Designing an antibody Fv against a bacterial MmcQ/YjbR family DNA-binding protein

Target, a bacterial MmcQ/YjbR family DNA-binding protein: MADADMLRSLALSLEGASEAPHFDRAAFKVRRIFATLAADGLTANFKFAPDEQQFKCEMLPHAFSPVQNAWGRQGWTTAVLSELEEADLRDALETAWRHALPGRRRT

Starting Fv, numbered sequentially along each chain: VH: QVQLQQSGPRLVRPSQTLSLTCAISGDSVSNDSYAWNWIRQSPSRGLEWLGYTRYDSRWKNDYAVSVKSRITVNPDTSRNQFTLQLNSVTPEDTALYYCARLPFEMYFDYWGQGTLVTVSS VL: QSALTQPASVSGSPGQSITISCTGTSSEVGNLHFVSWYQQHPDKAPKVLLYYDDERPSGVSSRFSGSKSGNTASLTISGLQAEDQADYHCSSVTDKSPAVFGGGTKLTVL

A model of the two together, with the target as the first chain:
Amino acid sequence: MADADMLRSLALSLEGASEAPHFDRAAFKVRRIFATLAADGLTANFKFAPDEQQFKCEMLPHAFSPVQNAWGRQGWTTAVLSELEEADLRDALETAWRHALPGRRRT
Amino acid sequence: QVQLQQSGPRLVRPSQTLSLTCAISGDSVSNDSYAWNWIRQSPSRGLEWLGYTRYDSRWKNDYAVSVKSRITVNPDTSRNQFTLQLNSVTPEDTALYYCARLPFEMYFDYWGQGTLVTVSS
Amino acid sequence: QSALTQPASVSGSPGQSITISCTGTSSEVGNLHFVSWYQQHPDKAPKVLLYYDDERPSGVSSRFSGSKSGNTASLTISGLQAEDQADYHCSSVTDKSPAVFGGGTKLTVL
């Protein structure tokens, strides 16, 4: 099962990733922020495309749910880390990181 | 379009409370995508972040260490505005005060027009 | 004392490129994170030029570019124009503040 230490280790293993503060959370960034970790270490947020968000929330509804604000409507998705296997956490991180790479998306 | 319109007195006596208001149009103070901030600017200190209020399941505040004991930032959802109260002011609080919106990306995207507040007797 | 150090002034001629530095010099700041740059004309509020070190918001000219190496961020303005004459401020995110600002740089276009 996943936890905050596993998330931090896997996130920082992704090419170009670094950690910085974001409000009361830790943020992980390559070009844009792709994931954040709650201060209590129990939940994390990931930036997915809308179809990816929908898929994860449907397939693993106990683990994933959209962030309940405008950020959720933009693809930000909360995961309960204790409800994730390592493989699911790795997939979530890789999916979010891929969207944050240079030249993949423009605003 | 989002606009931030400031109001409040421009002269405050030492030891009194500085109070400023920032009215929001084109968005809501309760929009939980944003934090609502006060920033001031003076020749001696440059730009200085003071604090914010933000709705995130509940109203949350954070304040700069330098003013934390004297500052309050309050939302007013019925009037769609937020306020700055800075207690026990001194001439060192003389500055141009701005309100500003802060999105997820952590840069101030909309600013009020600024209010020059002079603290003197 | 500003926690971020910027040169007090820089100058350039129309068409030239100039660079403004921003260096974290306070132990309270630590490393620079999510550096933003703001342009401020006289009697106006600051306006964002760059965020996330080098990202431009929609509507900001590609003449403005950013970089960060070590604990120094840089704003480069290419093809300098008269309207670029303004004050420029950098900011960094810290664990205690969404923004700690540099002291500002006055750009004069000669």
């Amino acid at each position: 099962m996943a936890d905050a230490d596993m998330l931090r280790s896997l996130a920082l293993s992704l090419e170009g990733a670094s950690e910085a503060p974001h409000f009361d959370r830790a943020a992980f960034k390559v070009r844009r922020i792709f994931a954040t970790l709650a201060a209590d270490g129990l939940t994390a947020n990931f930036k997915f495309a809308p179809d990816e968000q929908q898929f994860k929330c449907e397939m693993l509804p106990h683990a994933f749910s959209p962030v309940q604000n405008a950020w959720g409507r933009q693809g930000w998705t909360t995961a309960v880390l204790s409800e994730l296997e390592e493989a699911d956490l790795r997939d979530a991180l890789e999916t979010a990181w891929r969207h944050a790479l240079p030249g993949r998306r423009r605003t | 379009q989002v606009q931030l319109q400031q109001s409040g007195p421009r002269l405050v006596r030492p030891s009194q409370t500085l109070s400023l208001t920032c009215a929001i149009s084109g968005d809501s103070v309760s929009n939980d995508s944003y934090a609502w901030n006060w920033i001031r600017q003076s020749p001696s200190r440059g730009l200085e972040w003071l604090g914010y209020t933000r709705y995130d399941s509940r109203w949350k505040n954070d304040y700069a260490v330098s003013v934390k004991s004297r500052i309050t930032v309050n939302p007013d959802t019925s009037r769609n505005q937020f306020t700055l109260q800075l207690n026990s002011v001194t001439p060192e609080d003389t500055a141009l005060y701005y309100c500003a919106r802060l999105p997820f990306e952590m840069y101030f995207d909309y600013w009020g027009q600024g209010t020059l507040v002079t603290v003197s007797s | 004392q500003s926690a971020l150090t910027q040169p007090a002034s820089v100058s350039g001629s129309p068409g030239q490129s100039i660079t403004i530095s921003c260096t974290g010099t306070s132990s309270e700041v630590g490393n620079l994170h999510f550096v933003s740059w703001y342009q401020q004309h006289p009697d106006k509020a600051p306006k964002v030029l760059l965020y996330y070190d080098d990202e431009r918001p929609s509507g900001v000219s590609s003449r403005f570019s950013g970089s960060k190496s070590g604990n120094t961020a840089s704003l480069t303005i290419s093809g300098l124009q008269a309207e670029d004459q303004a004050d420029y401020h950098c900011s960094s995110v810290t664990d205690k503040s969404p923004a700690v600002f540099g002291g500002g740089t006055k750009l004069t276009v000669l």

All structures and binding effects here are computed predictions, not experimental measurements.

1. The first variant is heavy Phe104Leu + light Tyr51Trp + light Tyr52Ile. Phe104, in CDR-H3, lies against target His22, Ile33, Trp71 and Trp76. Tyr52, in CDR-L2, meets target Lys29, Arg32 and Ile33, while framework Tyr51 makes no lasting contact. Predicted affinity falls, so the starting design remains the parent. Leu104 keeps the backbone hydrogen bond to target His22 but loses Ile33 and Trp76, and Ile52 touches only target Arg31 and Arg32. The smaller side chains probably leave the hydrophobic surface less well covered.

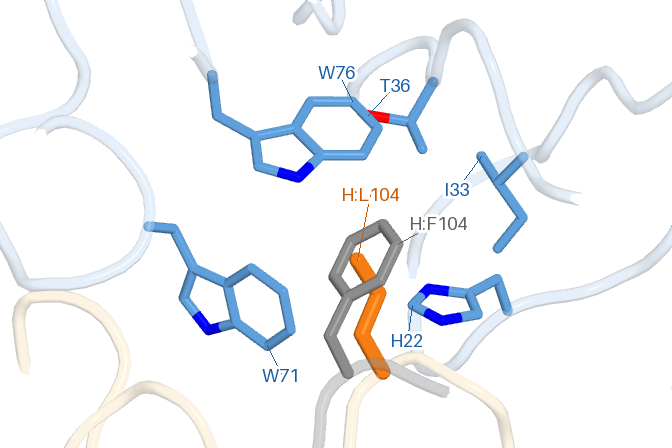
Heavy Phe104Leu, with the old side chain gray, the new one orange, and target His22, Ile33, Trp71 and Trp76 blue. These views use one predicted model apiece and draw its polar contacts as dashes; some don't hold up in repeat predictions, and the text doesn't count them.

2. Heavy Ala35Met + light Thr94Ile changes a CDR-H1 contact with target Phe23 and a CDR-L3 residue that grazes target Pro21. The predicted effect is negative. Met35 still meets Phe23, but heavy Arg54 no longer does, and Ile94 has no persistent partner. Methionine may crowd the residues around that ring.

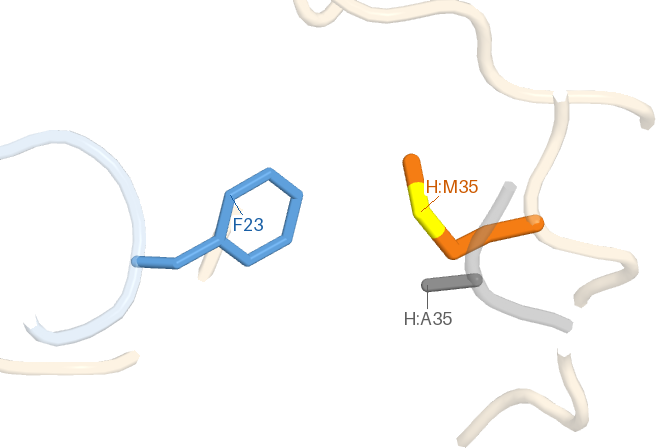
Heavy Ala35Met beside target Phe23.

3. Next is heavy Ser33Asp + light Phe34Trp + light Tyr51Asp. Ser33, in CDR-H1, brushes target Ala70 and Trp71; Phe34, in CDR-L1, covers target Ala20, Ala27, Lys29 and Ile33; Tyr51 has no regular contact. The combination is predicted to be strongly deleterious. It yields no reliable binding geometry, so contacts cannot explain why.

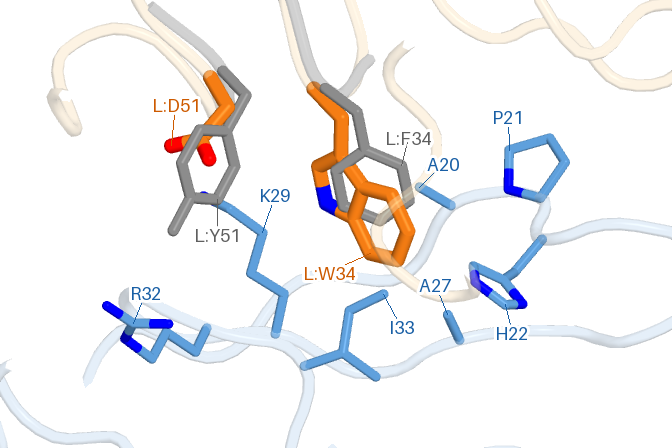
Light Phe34Trp + light Tyr51Asp, overlaid on the parent's pose near target Ala20, Lys29, Arg32 and Ile33.

4. In heavy Ser33Ala + heavy Glu105Asp + light Ala99Thr, only Ser33 starts with even a glancing contact, at target Ala70 and Trp71. The other two sit in the CDR3 loops. Predicted affinity rises sharply, and this becomes the parent. Ala33 rests on target Trp71, heavy Asp32 hydrogen-bonds to target Asn69, and heavy Lys60 forms a salt bridge with target Asp24. Against that, heavy Asp56 approaches the like-charged Asp24, and light Tyr52 and Asp53 lose target Lys29. A methyl group plausibly suits the indole better than a hydroxyl does, though no swap is tested alone.

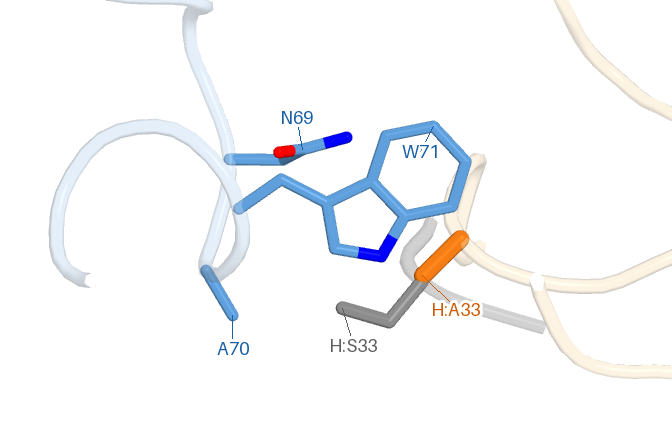
Heavy Ser33Ala with target Asn69, Ala70 and Trp71.

5. Heavy Leu102Asn + light Phe34Leu + light Thr94Gly alters a CDR-H3 contact with target Phe23, the ring over target Ala20, Lys29 and Ile33, and a faint touch on target Pro21. This variant is expected to be a weaker binder. Asn102 only skims Phe23, Leu34 loses Ala20, and light His33 trades Pro21 for Lys29. Lost nonpolar packing seems to outweigh new backbone hydrogen bonds to target Asn69 and Trp71.

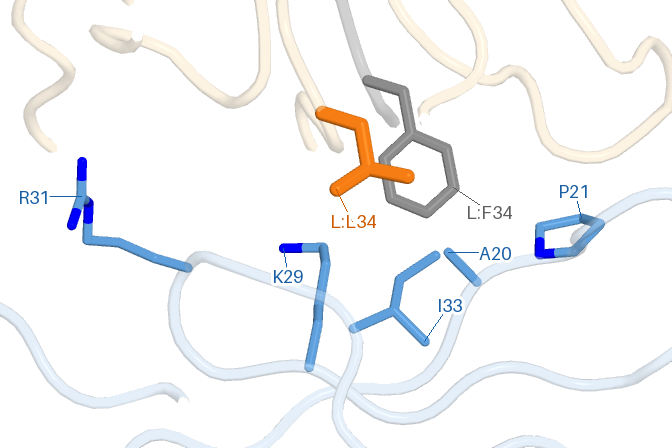
Light Phe34Leu with target Ala20, Lys29 and Ile33.

6. The swaps are heavy Ala33Tyr + heavy Met106Thr + light His33Ile. Ala33 touches target Trp71, Met106 in CDR-H3 touches target His22 and Phe23, and His33 in CDR-L1 touches target Ala20 and Pro21. The set is predicted to destabilize the complex severely. No dependable pose emerges, so crowding by tyrosine is only a guess.

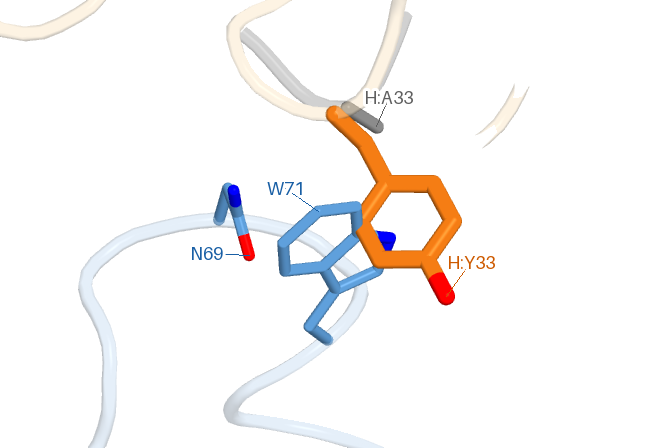
Heavy Ala33Tyr, overlaid on the parent's pose near target Asn69 and Trp71.

7. Heavy Arg54Leu + heavy Leu102Ile + heavy Phe104Met changes two neighbours of target Phe23, in CDR-H2 and CDR-H3, and the ring against target His22, Ile33, Trp71 and Trp76. Predicted affinity falls steeply. The Fv cannot be placed with confidence. All three replacements are hydrophobic, which suggests that shape matters here too.

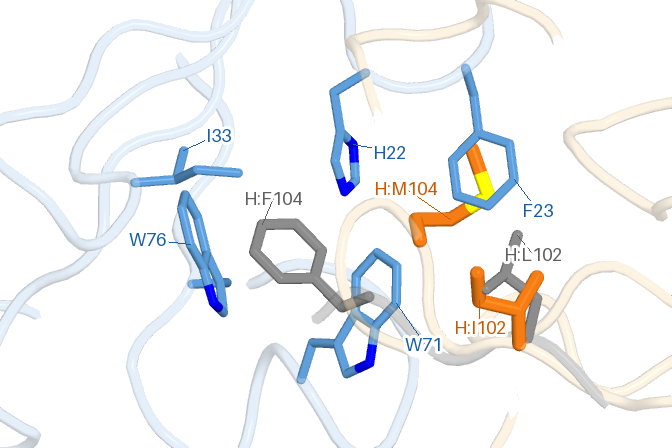
Heavy Phe104Met + heavy Leu102Ile, overlaid on the parent's pose near target His22, Phe23, Trp71 and Trp76.

8. In heavy Arg54Val + light Phe34Trp + light Asp95Phe, Arg54 starts on target Phe23, Phe34 on target Ala20, Lys29 and Ile33, and Asp95 of CDR-L3 at the edge of target Pro21. The predicted effect is strongly negative. Trp34 adds target His22 and Ala27, but Val54 and Phe95 hold no contact, and the polar bonds to target Asn69 and Asp24 disappear. The larger ring may shift the Fv, or valine may simply be too short.

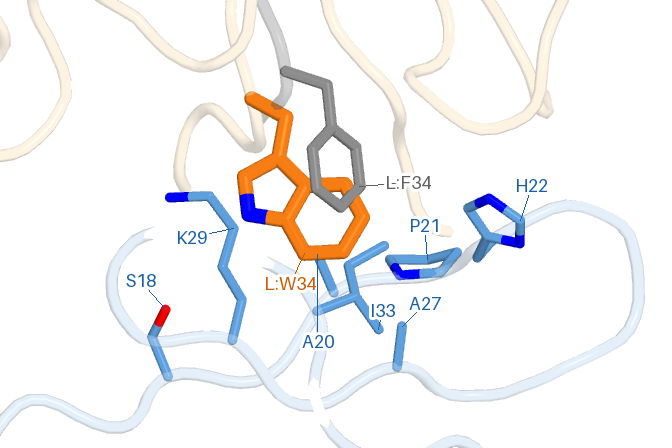
Light Phe34Trp with target Ala20, His22, Ala27, Lys29 and Ile33.

9. Heavy Met106Ile + light His33Asn + light Thr94Gly replaces the methionine on target His22 and Phe23, the histidine on target Ala20 and Pro21, and a threonine just reaching Pro21. A much weaker binder is expected. There is no trustworthy pose, but isoleucine, like the earlier threonine, branches near the backbone and may fit heavy position 106 poorly.

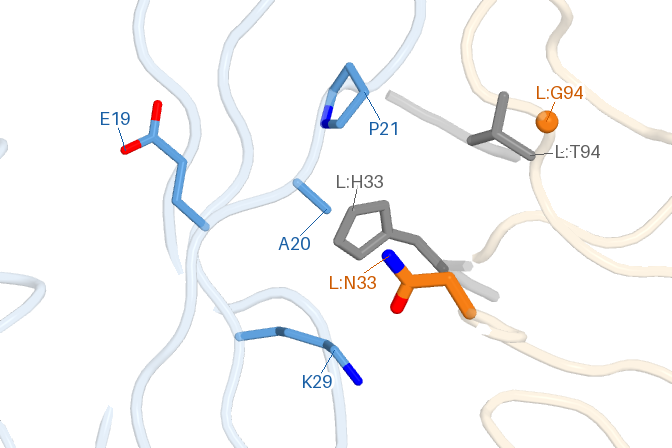
Light His33Asn + light Thr94Gly with target Glu19, Ala20, Pro21 and Lys29.

10. Next comes heavy Met106Leu + light Glu55Phe. Met106 contacts target His22 and Phe23, while Glu55, in CDR-L2, forms salt bridges with target Arg31 and Arg32. The pair is predicted to be beneficial and is carried forward. Leu106 keeps both contacts, and Phe55 lies against both arginines. Arginine's flat, charged end can pair well with an aromatic ring, which may compensate for the salt bridges, while leucine may fill methionine's space with less flexibility.

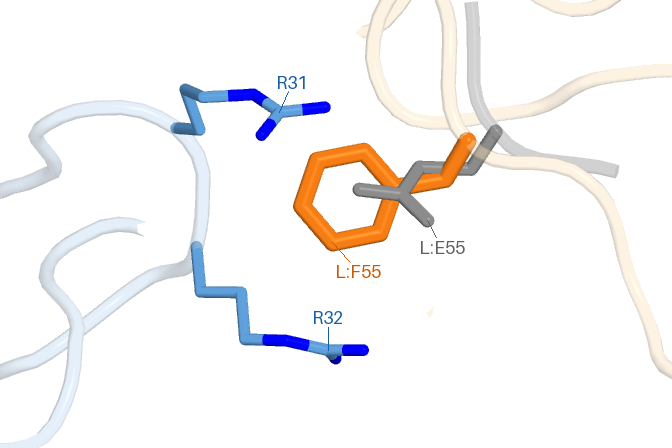
Light Glu55Phe with target Arg31 and Arg32.

11. Light His33Asn + light Phe55Glu changes the rings on target Ala20 and Pro21 and on target Arg31 and Arg32. Predicted affinity falls a long way. Asn33 keeps histidine's partners, and Glu55 and heavy Asp105 form salt bridges with the arginines, but the heavy chain loses its polar bonds to target Asn69 and Asp24. The two rings may help seat the whole Fv.

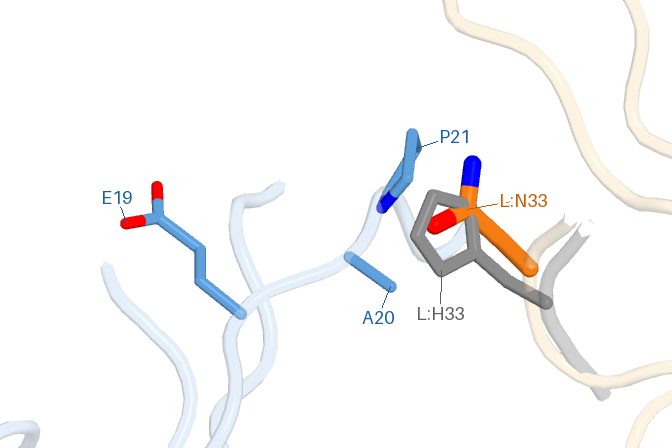
Light His33Asn with target Glu19, Ala20 and Pro21.

12. Heavy Ala33His + heavy Phe104Met + light Tyr52Lys alters both residues on target Trp71 and a tyrosine now only brushing target Arg31, Arg32 and Ile33. The swaps are predicted to be highly deleterious. Without a settled pose, crowding at Trp71 and repulsion between lysine and the arginines remain conjectures.

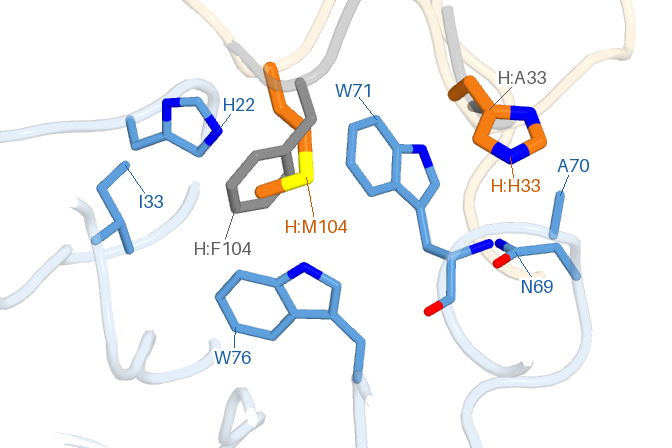
Heavy Phe104Met + heavy Ala33His, overlaid on the parent's pose near target His22, Asn69, Trp71 and Trp76.

13. In heavy Ala33Val + light His33Asn + light Phe34Leu, the alanine starts on target Trp71, and the two rings span target Ala20, Pro21, Lys29 and Ile33. The predicted effect is large and negative. The binding geometry is uncertain, although removing both CDR-L1 rings plausibly costs packing.

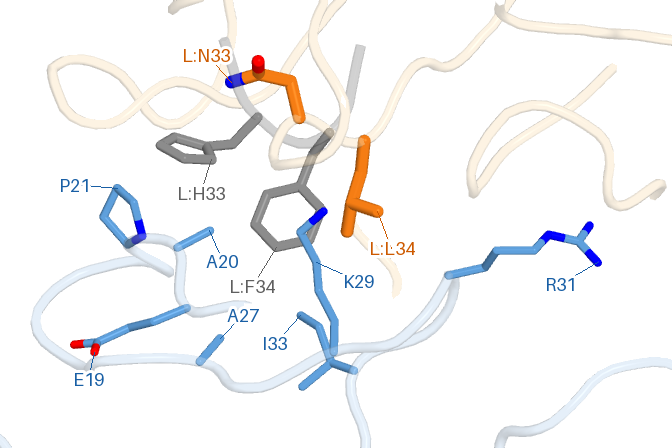
Light Phe34Leu + light His33Asn, overlaid on the parent's pose near target Ala20, Pro21, Lys29 and Ile33.

14. Heavy Asp105Glu + light His33Tyr + light Thr99Ser changes the histidine on target Ala20 and Pro21 and two residues without lasting contacts. This variant is expected to be a stronger binder and becomes the parent. Tyr33 keeps the same partners, and the other two still have none, so the contacts do not explain the gain. A broader aromatic face against proline is one possibility.

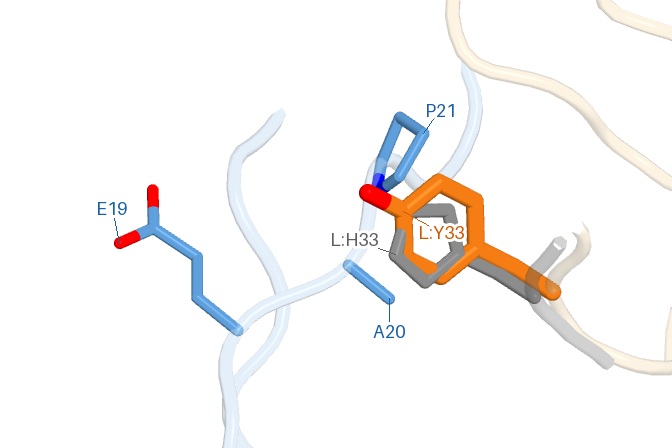
Light His33Tyr with target Glu19, Ala20 and Pro21.

15. The swaps are heavy Asp56Asn + light Phe34Asp + light Phe55Ala. Asp56, in CDR-H2, sits near target Asp24; Phe34 covers target Ala20, Lys29 and Ile33; Phe55 covers target Arg31 and Arg32. Together they are predicted to destabilize the complex greatly. The like-charge pairing goes and Asp34 forms a salt bridge with Lys29, but both rings' packing is lost, which probably matters more.

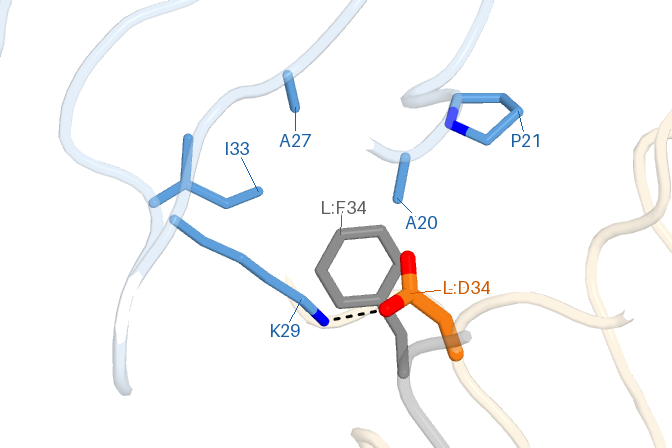
Light Phe34Asp with target Ala20, Lys29 and Ile33.

16. In heavy Asp32Lys + heavy Leu106Tyr + light Val93Thr, Asp32 of CDR-H1 starts hydrogen-bonded to target Asn69, Leu106 touches target His22 and Phe23, and Val93 of CDR-L3 touches target Pro21. Predicted affinity falls sharply. Tyr106 and Thr93 keep those contacts, and heavy Arg54 gains a salt bridge to target Asp24, but Lys32 only grazes target Asn69 and Trp71. The lost hydrogen bond or tyrosine's bulk could be responsible.

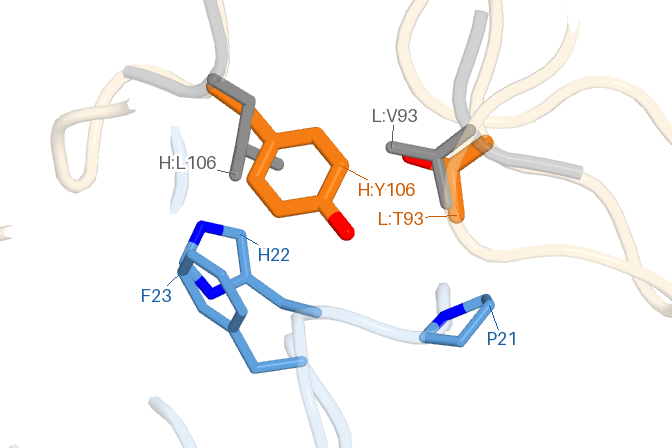
Heavy Leu106Tyr + light Val93Thr with target Pro21, His22 and Phe23.

17. Heavy Phe104Val + light Asp54Gly replaces the ring against target His22, Ile33, Trp71 and Trp76 and a CDR-L2 salt bridge to target Arg31. The result is expected to be a far weaker binder. No convincing pose is found, but valine is probably too short to span that patch.

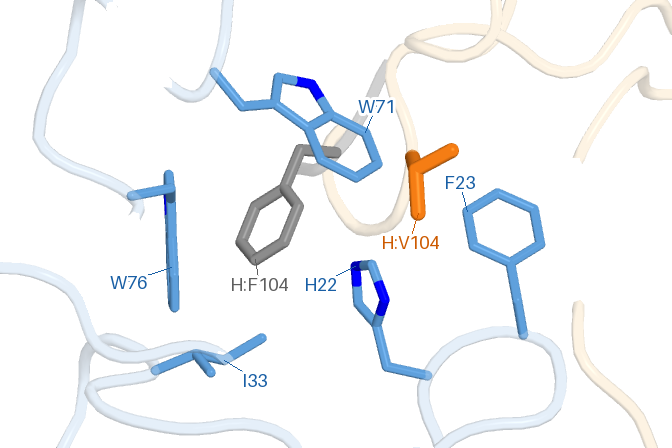
Heavy Phe104Val, overlaid on the parent's pose near target His22, Ile33, Trp71 and Trp76.

18. Heavy Asp32Leu + light Val93Tyr changes the partners of target Asn69 and Pro21, respectively. The predicted effect is strongly negative. Tyr93 adds contact with target His22 and a hydrogen bond to the backbone of target Phe23, while Leu32 hardly reaches Asn69. As with lysine, losing aspartate's hydrogen bond may cost more than the new contacts return.

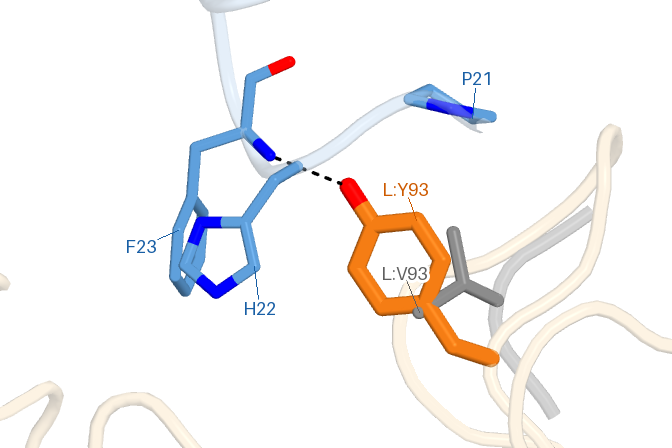
Light Val93Tyr with target Pro21, His22 and Phe23.

The best design is variant 14, which is expected to be a much stronger binder than the start and has a confidently modelled interface. Its net swaps are heavy Ser33Ala + heavy Met106Leu + light His33Tyr + light Glu55Phe + light Ala99Ser.

Final sequence: VH: QVQLQQSGPRLVRPSQTLSLTCAISGDSVSNDAYAWNWIRQSPSRGLEWLGYTRYDSRWKNDYAVSVKSRITVNPDTSRNQFTLQLNSVTPEDTALYYCARLPFELYFDYWGQGTLVTVSS VL: QSALTQPASVSGSPGQSITISCTGTSSEVGNLYFVSWYQQHPDKAPKVLLYYDDFRPSGVSSRFSGSKSGNTASLTISGLQAEDQADYHCSSVTDKSPSVFGGGTKLTVL

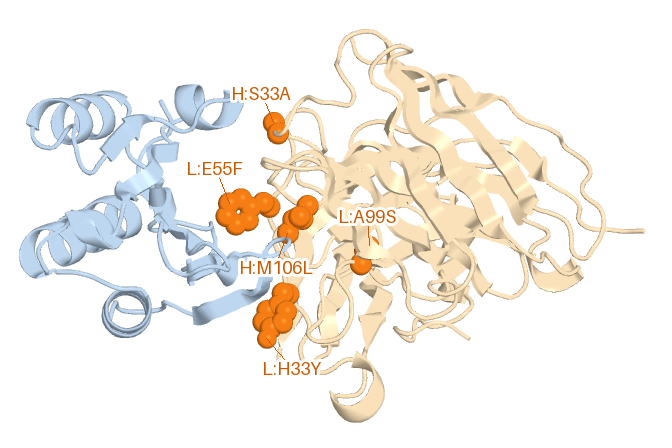
The final complex, with the target pale blue, the binder pale orange, and side chains that differ from the start as orange spheres.

Every variant combines swaps, so the preferences at single positions are inferences. On the heavy chain, the predictions favor Phe104 against target His22, Ile33, Trp71 and Trp76, and a close fit around target Phe23 from Ala35, Tyr52, Arg54, Leu102 and Leu106. They also favor a small alanine at heavy 33 against target Trp71, with polar support from heavy Asp32 to target Asn69 and heavy Lys60 to target Asp24.

On the light chain, they favor aromatic rings: Tyr33 on target Ala20 and Pro21, Phe34 across target Ala20, Lys29 and Ile33, and Phe55 on target Arg31 and Arg32, with light Asp54 supplying a salt bridge alongside. They argue against shrinking heavy Phe104, replacing heavy Asp32, enlarging heavy Ala33 or Ala35, putting threonine, isoleucine or tyrosine at heavy 106, resizing light Phe34, or trading the light chain's rings for salt bridges.